The target is a PDZ domain-containing protein from Clupeocephala.

Target sequence: MSKVIQKKNHWTTKVNECAVLKDARGDLNVQLLGGAENGEFAYIGQVNDGVVVYKNGKLTEGALILEVENLPISGLPLYDVQTVIKNCSGPIRLRTVRQGKR

Starting antibody Fv, numbered sequentially along each chain: VH: QVQLVQSGGGVVQPRRSLRLSCAASGFTLRKEFIHWVRQAPGKGLEWVAVILPGSNRTYYADSVKGRFTVSRDNSKNTLYLQMNSLRAEDTSVYYCARLELLSTPGGGERLALVTWGQGTLVTVSS VL: QPVLTQPPSASGSPGQRVTISCSGSSSDFEYYDINWYQQLPGTAPKLLIYSNNNRPSGVPDRFSGSKSGTSASLAISGLQSEDEAVYYCAASLGLGRNAVVFGGGTKLTVL

Structure prediction before any mutation:
């Protein structure tokens, strides 16, 4: 059983990489939330695990999105993040970071 | 009905500047994902730049980064390509093109460059 | 960043079938959507095939596309003299570098 570890957010944050495949409709089946218009980084909302197809890695709900296909997306409104993702036709490489505890 | 009409080309000396225009009709340019693509004489197509619809953030090919700037005048529904510090290798026909969603038989949507301007020749010559 | 390779030229006689290949340098090629553009002499490129094998409205059904493994193909059946053009394959990529990558183009001559 793990013990409760008190730590400040982001002290031991490890970047997670994954590649998500679009389905036949062109959807990742991953909800995106936040964005610069809300004073937030973009982050991963609902992930429909039964539908999302990964080339590698895995997404975690709540994780902050740092990059999409090597493009840093901080400072973009959510609409632009969504359009960047729509522009990518191959596997969508995401770099994310989990918030909070390990 | 939907058109991109280009202007502003010509012959220019190296290290000078030139501004190209790409005027849209039949749609609102502000909400569109517009690319610049160029083609040197007798050569293939080369992507140059893009402007994002929401933020007006712009991205460039390495060959033009720092020298070319894309901007948009929403009141005139017109996109501009400002080309500074021009070089002989910038000699090309320059196209603007709209990235558009197209339906597929499976019910999904896919992206392609559908509406193209007619092209504008820029010649950089001593 | 991936490179899309096409033969520089192709030829055929009226009524014949010709194919133009497009191969990718990246192992991710199998996941890319490949679009094809036709460029008639002196004109802007025109979208011919999108997402590997779909024709936009107004493109005759004698143009078809396919994609398998590391290769995509454009096929033109019932070749006509007005098909003489340069054909480009293309892929849309992320914006961290080039947003669109084009193949080198294949000049089709109708004999």
């Amino acid at each position: 059983m793990s013990k409760v570890i008190q730590k400040k957010n982001h002290w031991t944050t490890k970047v997670n990489e994954c590649a998500v495949l679009k389905d036949a409709r062109g959807d990742l089946n991953v909800q995106l939330l936040g964005g610069a218009e809300n004073g937030e980084f973009a982050y991963i909302g609902q992930v429909n695990d039964g539908v999302v197809v990964y080339k590698n890695g895995k997404l975690t709900e709540g994780a902050l999105i740092l990059e999409v296909e090597n493009l840093p997306i901080s400072g973009l409104p959510l609409y632009d993040v969504q359009t960047v993702i729509k522009n990518c036709s191959g596997p969508i490489r995401l770099r994310t970071v989990r918030q909070g505890k390990r | 009905q939907v058109q991109l009409v280009q202007s502003g080309g010509g012959v220019v000396q190296p290290r000078r500047s030139l501004r190209l225009s790409c005027a849209a009709s039949g749609f609102t340019l502000r909400k569109e994902f517009i690319h610049w693509v160029r083609q040197a004489p007798g050569k293939g197509l080369e992507w140059v730049a893009v402007i994002l619809p929401g933020s007006n953030r712009t991205y460039y090919a390495d060959s033009v980064k720092g020298r070319f700037t894309v901007s948009r005048d929403n009141s005139k529904n017109t996109l501009y390509l400002q080309m500074n510090s021009l070089r002989a290798e910038d000699t090309s026909v320059y196209y603007c093109a709209r990235l558009e969603l197209l339906s597929t038989p499976g019910g999904g949507e896919r992206l392609a460059l559908v509406t193209w301007g007619q092209g504008t020749l820029v010649t950089v010559s001593s | 960043q991936p490179v899309l390779t096409q033969p520089p030229s192709a030829s055929g006689s009226p009524g014949q079938r010709v194919t133009i290949s497009c191969s990718g340098s990246s192992s991710d090629f199998e996941y890319y959507d490949i679009n094809w553009y036709q460029q008639l002499p002196g004109t802007a490129p025109k979208l011919l095939i999108y997402s590997n094998n779909n024709r936009p409205s107004g493109v005759p059904d004698r143009f078809s596309g396919s994609k398998s493994g590391t290769s995509a193909s454009l096929a033109i059946s019932g070749l006509q003299s007005e098909d003489e053009a340069v054909y480009y394959c293309a892929a849309s990529l992320g914006l961290g570098r080039n947003a669109v990558v084009f193949g080198g183009g294949t000049k089709l001559t109708v004999l």

All structures and binding effects described here came from computational prediction, not from laboratory experiments.

The first candidate combined L:D28Q, L:Y32H and L:G94F (H: and L: mark the heavy and light chains; target residues have no prefix). In CDR-L1, L:Asp28 formed a salt bridge with Lys55 and lay against Pro91, while L:Tyr32 rested on Gly90. L:Gly94 in CDR-L3 only grazed Glu69 and Cys88. Predicted affinity decreased sharply, and no reliable pose emerged. Losing the charge pair or crowding the glycine's position could have been responsible, but the effects could not be separated.

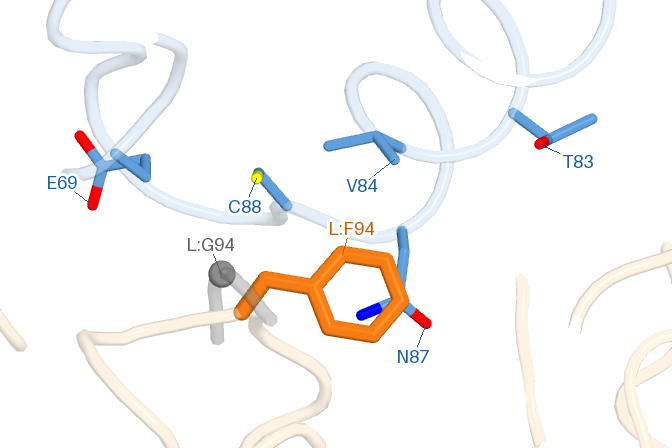
L:G94F laid onto the earlier pose near Glu69, Asn87 and Cys88, with the old side chain gray, the new one orange and target residues blue. Throughout, dashed lines are the polar contacts of just the one model drawn; the text goes by what most predictions agree on, which may be fewer bonds.

Next came H:G54S, H:E109Y and L:Y31D. H:Gly54 in CDR-H2 brushed Tyr79, H:Glu109 in CDR-H3 brushed Arg25 and Gly26, and L:Tyr31 packed against Leu21, Lys55 and Pro91. This candidate ranked far worse than the starting design. Without a dependable pose, there were no new contacts to show which substitution mattered.

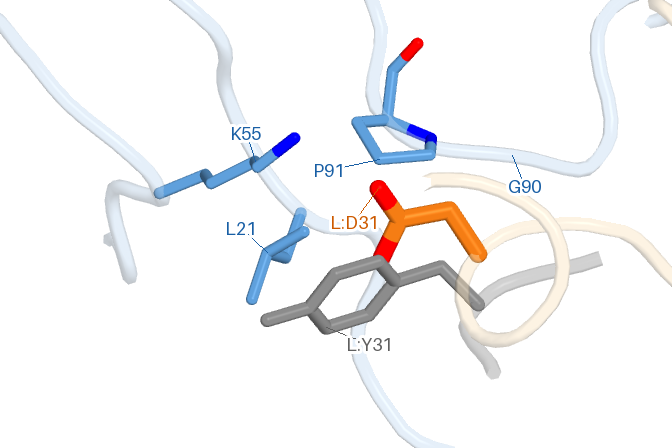
L:Y31D overlaid on the earlier pose beside Leu21, Lys55 and Pro91.

L:D33S changed a CDR-L1 residue that touched Ser89 and shared a backbone hydrogen bond with it. Predicted binding was essentially unchanged. Serine kept the hydrogen bond, suggesting that the aspartate side chain was dispensable. The starting sequence remained the working design.

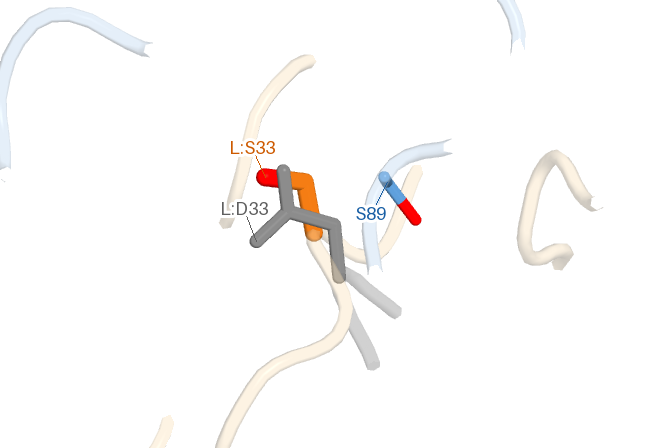
L:D33S next to Ser89.

H:P53K was paired with L:Y31V. The CDR-H2 proline lightly touched Tyr79 and Thr83 on the target's helix, and the tyrosine covered Leu21, Lys55 and Pro91. The result was a large predicted loss, with no trustworthy pose. Lysine may have disturbed the loop's shape, or valine may have been too short to replace the ring.

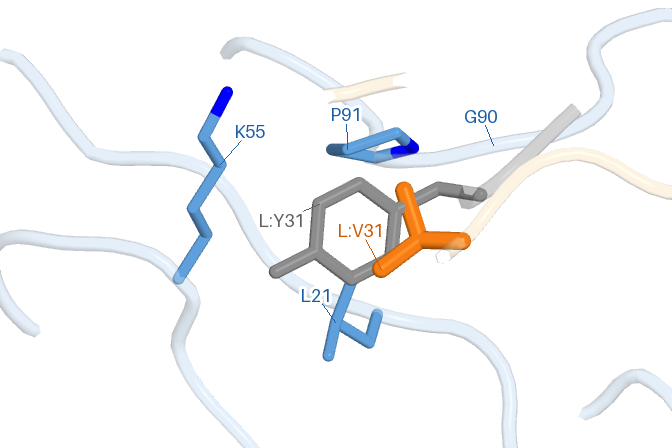
L:Y31V with Leu21, Lys55, Gly90 and Pro91.

H:E109Y was then tried alone, replacing the glutamate at the edge of Arg25 and Gly26. Predicted binding was greatly reduced, and the model again could not place the antibody with confidence. Such faint contacts hardly explained this, although an acid near Arg25 may have helped electrostatically. This substitution could by itself have accounted for the second candidate's result.

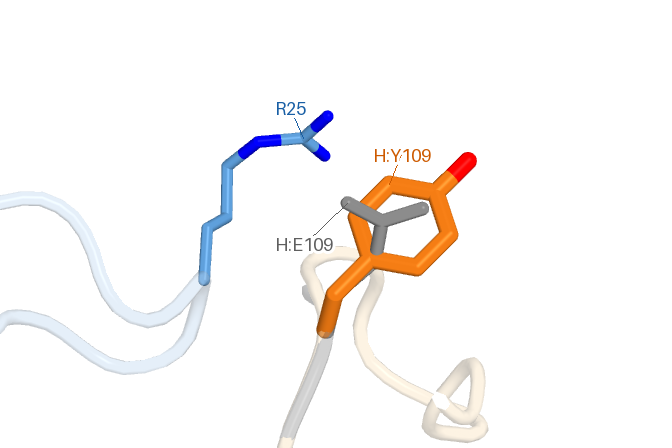
H:E109Y superimposed on the earlier pose near Arg25.

H:G54S was also tested separately, at the glycine that skimmed Tyr79. Predicted affinity increased greatly, and this became the working design. The serine packed against Pro77 and formed a backbone hydrogen bond with Asp80. Nearby, H:Leu52 reached Val84 and H:Pro53 settled on Thr83, although a few light-chain contacts faded. CDR-H2 seemed to sit better against the helix, a benefit that had been masked in the earlier combination.

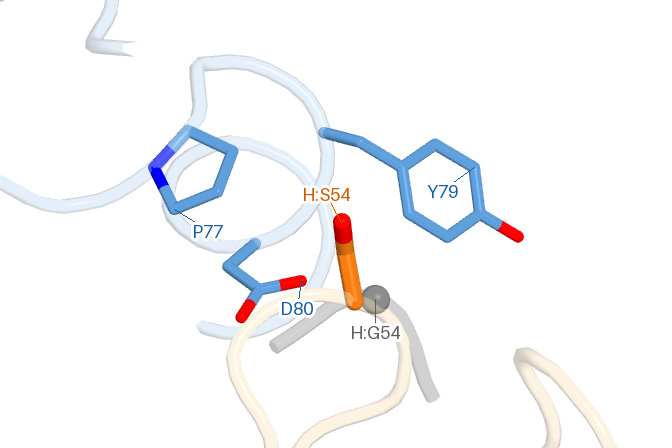
H:G54S beside Pro77, Tyr79 and Asp80.

On that background, one candidate carried H:P53G, L:Y32T and L:L95I. The proline now packed on Tyr79 and Thr83, the tyrosine on Ser89, and the CDR-L3 leucine on Leu71. It ranked far worse. Isoleucine kept Leu71 and added Val84, but glycine and threonine made only glancing contacts, and H:Ser54 lost Pro77. Removing the two rings probably cost packing, and glycine may also have loosened CDR-H2.

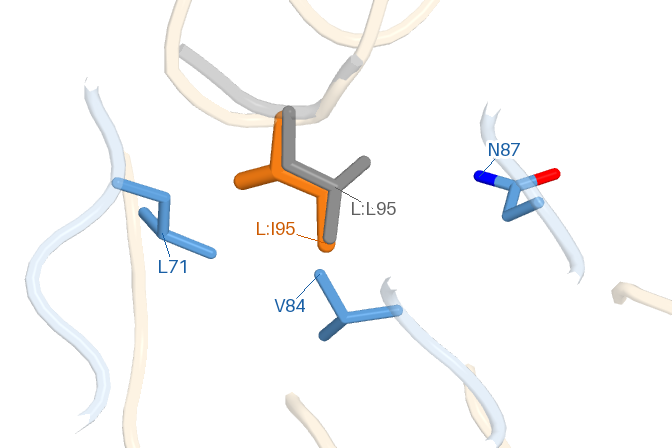
L:L95I among Leu71, Val84 and Asn87.

L:I34M altered a CDR-L1 residue with no stable target contact. The substitution was expected to reduce affinity. Methionine made no steady contact either, but amid several shifts H:Glu109 lost a backbone hydrogen bond with Arg25, and L:Asp28 left Pro91. Any effect was presumably indirect, through the positioning of the loops.

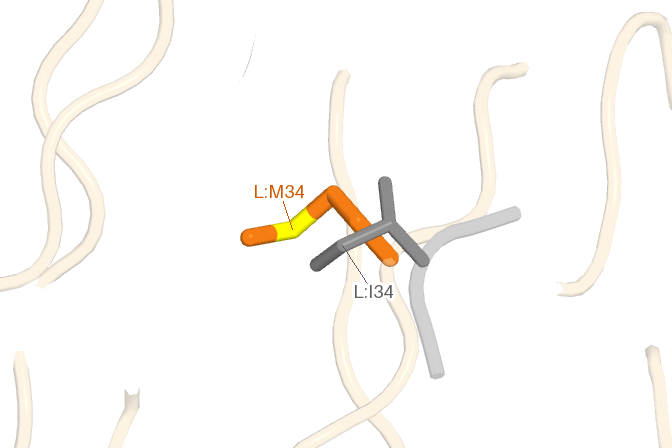
L:I34M, with no target residue close enough to draw.

L:L95I by itself swapped the leucine resting on Leu71 for its isomer. It ranked about level with the working design and was not kept. Isoleucine touched the same residue, so either aliphatic shape seemed adequate. That pointed to H:P53G, L:Y32T or both as the source of the earlier triple's predicted loss.

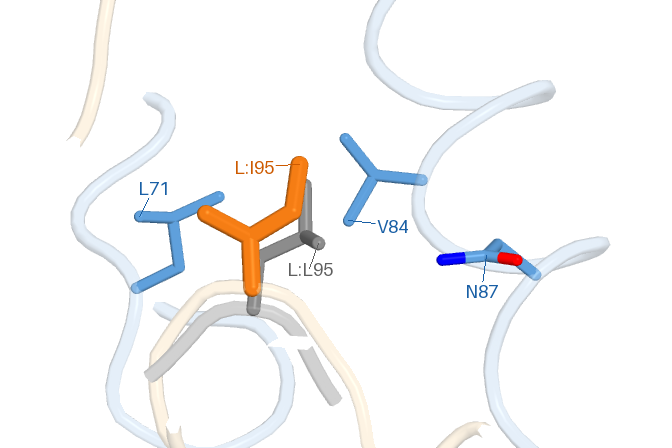
L:L95I with Leu71, Val84 and Asn87.

H:L111W enlarged a CDR-H3 side chain lying against Lys86 and Asn87. Predicted affinity stayed about the same, so leucine was retained. Tryptophan touched the same two residues, and this polar end of the helix apparently offered no reward for more hydrophobic bulk.

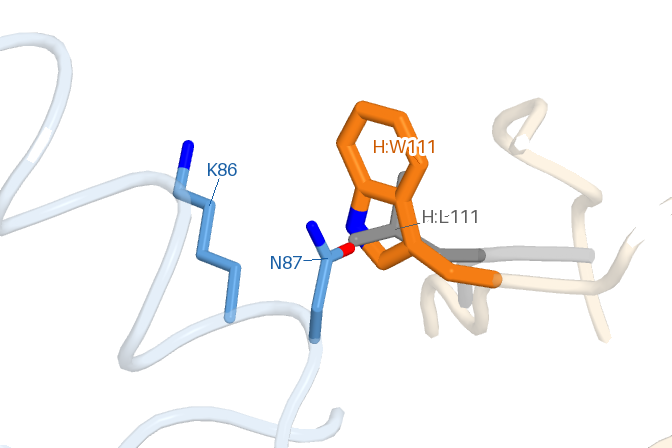
H:L111W against Lys86 and Asn87.

Another candidate took that leucine, with its Lys86 and Asn87 contacts, in the opposite direction, combining H:L111A with L:S92Q. The CDR-L3 serine packed on Asn87 and paired backbone to backbone with Ser89. Predicted binding was improved, and both substitutions entered the working design. Glutamine hydrogen-bonded to Asn87, kept the backbone pairing and added another bond to Ser89. Alanine largely withdrew from the surface, while H:Leu101 met Lys86 and H:Lys31 engaged Tyr79. The longer polar side chain plausibly suited Asn87, but neither substitution was tested alone.

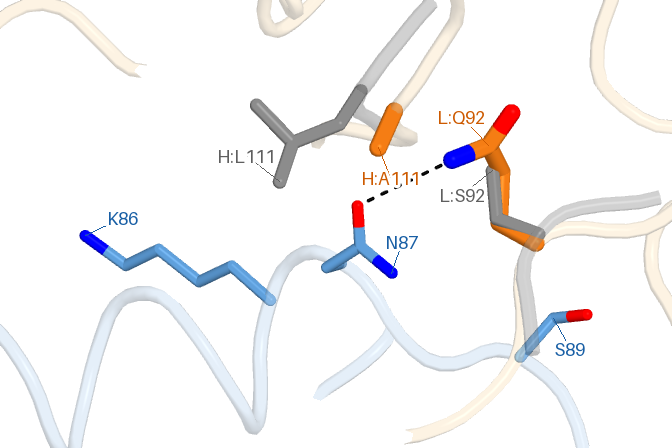
L:S92Q and H:L111A around Lys86, Asn87 and Ser89.

L:Y31D and L:Y32A together replaced the neighbouring CDR-L1 tyrosines. The first lay over Leu21, Gly90 and Pro91 and shared a backbone hydrogen bond with Gly90, which the second also touched. Predicted affinity decreased. The new aspartate still reached Leu21 and Pro91 and formed a salt bridge with Lys55, but L:Asp28 lost its own bridge to that lysine. Alanine scarcely reached Ser89 and Gly90. In effect, the candidate seemed to give up aromatic surface merely to move an existing charge pair.

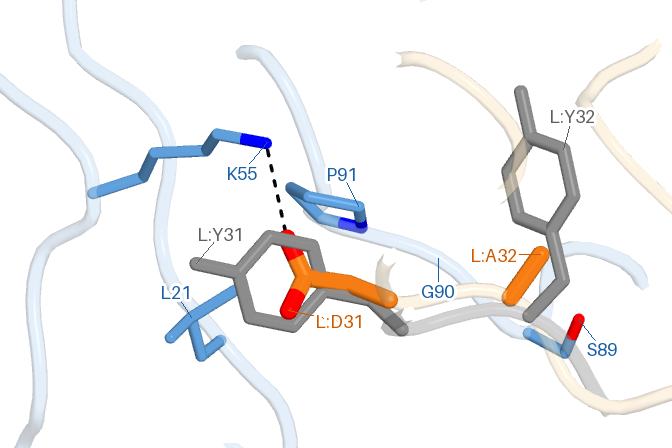
L:Y31D and L:Y32A near Leu21, Lys55, Gly90 and Pro91.

L:Q92N shortened the glutamine that hydrogen-bonded to Asn87 and Ser89. There was no appreciable change in predicted binding, and glutamine stayed. Asparagine preserved both Ser89 bonds but lost the one to Asn87. That bond was therefore probably not essential, and was unlikely to be the whole explanation for the earlier predicted gain.

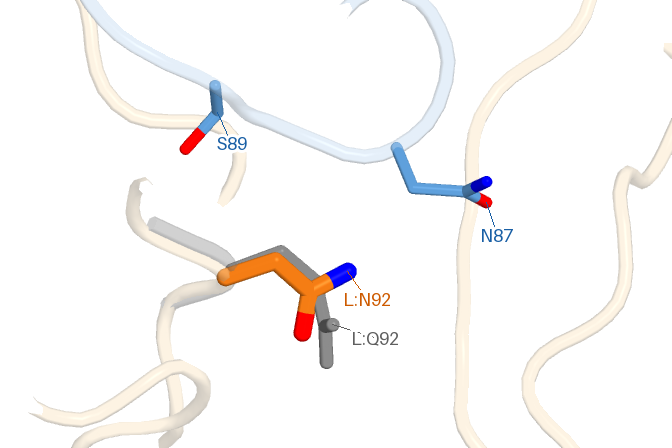
L:Q92N beside Asn87 and Ser89.

A heavy-chain candidate combined H:P53G, H:G106P and H:L113I. The proline sat on Tyr79 and Thr83; in CDR-H3, the glycine brushed Arg25 and the leucine had no lasting target contact. This set was expected to reduce affinity. Contacts at both CDR-H3 positions stayed as they were, whereas H:Gly53 only grazed Asp80, H:Ser54 lost its hold on Pro77 and Asp80, and H:Lys31 lost its hydrogen bond to Tyr79. Proline removal was again the likeliest cause, though it was never isolated.

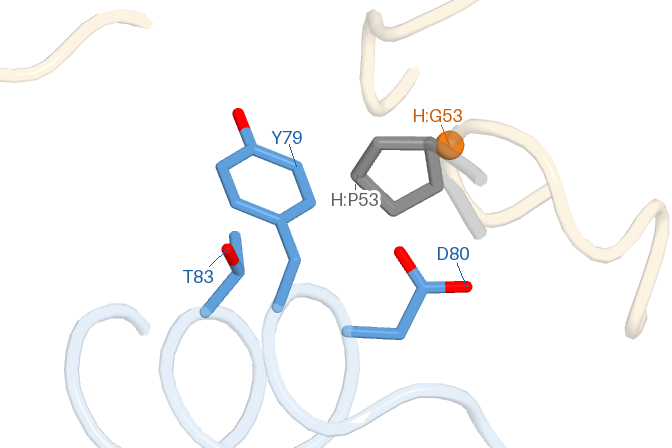
H:P53G near Tyr79, Asp80 and Thr83.

L:I34M was revisited in the current working design, where the isoleucine still made no steady target contact. This time it ranked about the same, and it was not adopted. Methionine also stayed clear of the target, with only scattered shifts elsewhere. The contacts did not clearly explain why the two backgrounds responded differently.

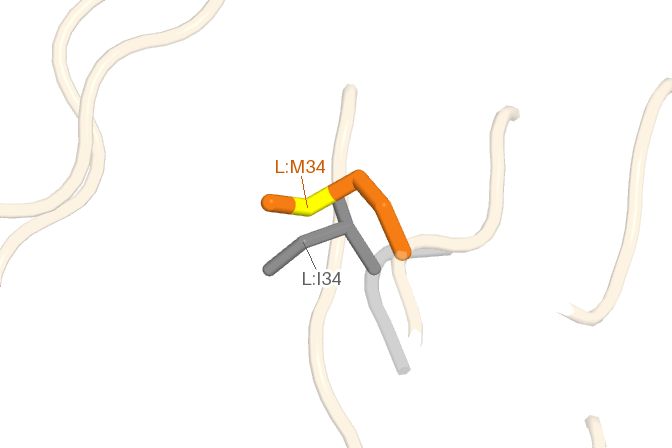
L:I34M, with no target residue within drawing range.

H:F33L, H:S54G and H:L101E were introduced together. The CDR-H1 phenylalanine packed on Thr83 and Asn87, the serine touched Pro77 and Tyr79 and had a backbone bond with Asp80, and the CDR-H3 leucine lay against Lys86. The outcome was a predicted gain, making this the working design. H:Leu33 kept both contacts, and H:Gly54 kept the Asp80 bond, so serine was evidently not required for it in this setting. H:Glu101 packed on Lys86, now joined by H:Leu99, and H:Arg57 bonded to the Pro72 backbone. An acid beside a lysine was chemically reasonable, but no salt bridge was modelled, and no single substitution could be credited.

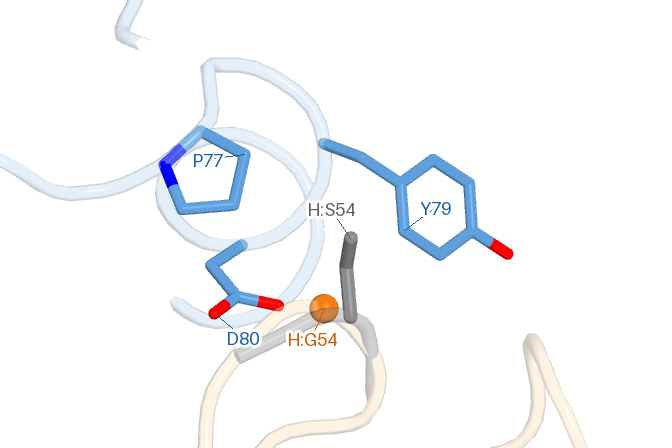
H:S54G beside Pro77, Tyr79 and Asp80.

L:Y31D and L:Y32A were tried on this background too, where L:Tyr31 covered Leu21, Lys55 and Pro91, and L:Tyr32 covered Gly90 and Pro91. Predicted binding was reduced. Once more the aspartate took Lys55 from L:Asp28 and the alanine made little contact. L:Gln92 and L:Leu93 also lost hydrogen bonds to Asn87, suggesting that the tyrosines helped to seat CDR-L3 as well.

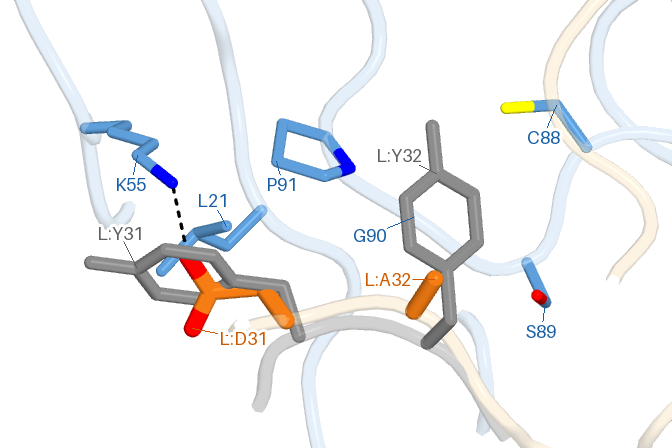
L:Y31D and L:Y32A with Leu21, Lys55, Ser89, Gly90 and Pro91.

The best design overall thus carried H:F33L, H:L101E, H:L111A and L:S92Q, with H:Gly54 restored. It ranked far better than the start and had a confidently predicted interface.

Final sequence: VH: QVQLVQSGGGVVQPRRSLRLSCAASGFTLRKELIHWVRQAPGKGLEWVAVILPGSNRTYYADSVKGRFTVSRDNSKNTLYLQMNSLRAEDTSVYYCARLEELSTPGGGERAALVTWGQGTLVTVSS VL: QPVLTQPPSASGSPGQRVTISCSGSSSDFEYYDINWYQQLPGTAPKLLIYSNNNRPSGVPDRFSGSKSGTSASLAISGLQSEDEAVYYCAAQLGLGRNAVVFGGGTKLTVL

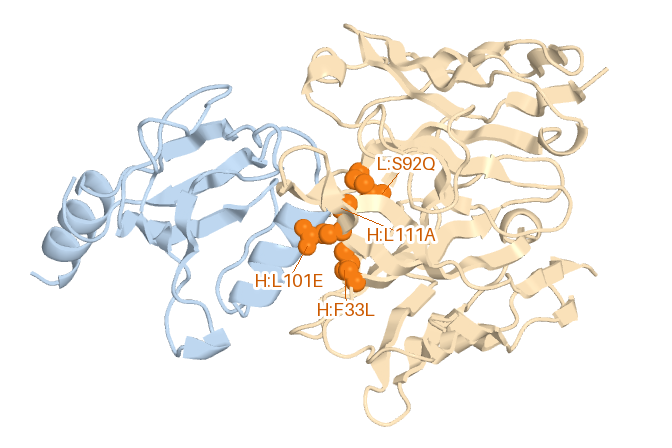
The whole final complex, with the target pale blue, the binder pale orange and side chains that differ from the start as orange spheres.

For this target, the predictions favored a close fit along the helix from Tyr79 to Asn87. That meant proline at H:53 against Tyr79 and Thr83, a small residue at H:54 hydrogen-bonding through the backbone with Asp80, and H:Ser55 bonding to the same aspartate. Hydrophobic side chains at H:33 and L:95 covered Thr83, Val84 and Asn87. Asn87 was also a hub for hydrogen bonds, including those from H:His35 and L:Gln92, although asparagine served about as well at L:92. Beside Lys86, glutamate at H:101 and alanine at H:111 belonged to favored combinations, while extra bulk at H:111 added nothing.

In the target's loops, the predictions favored backbone hydrogen bonds to Ser89, tyrosines at L:31 and L:32 over Leu21, Gly90 and Pro91, and an acid at L:28 for Lys55. CDR-H3 held the Asp23 to Gly26 stretch through H:Gly106, H:Glu109 and H:Arg110. The clearest thing to avoid was tyrosine at H:109. Every candidate that replaced H:Pro53 or either CDR-L1 tyrosine also ranked worse, though those substitutions always came with others.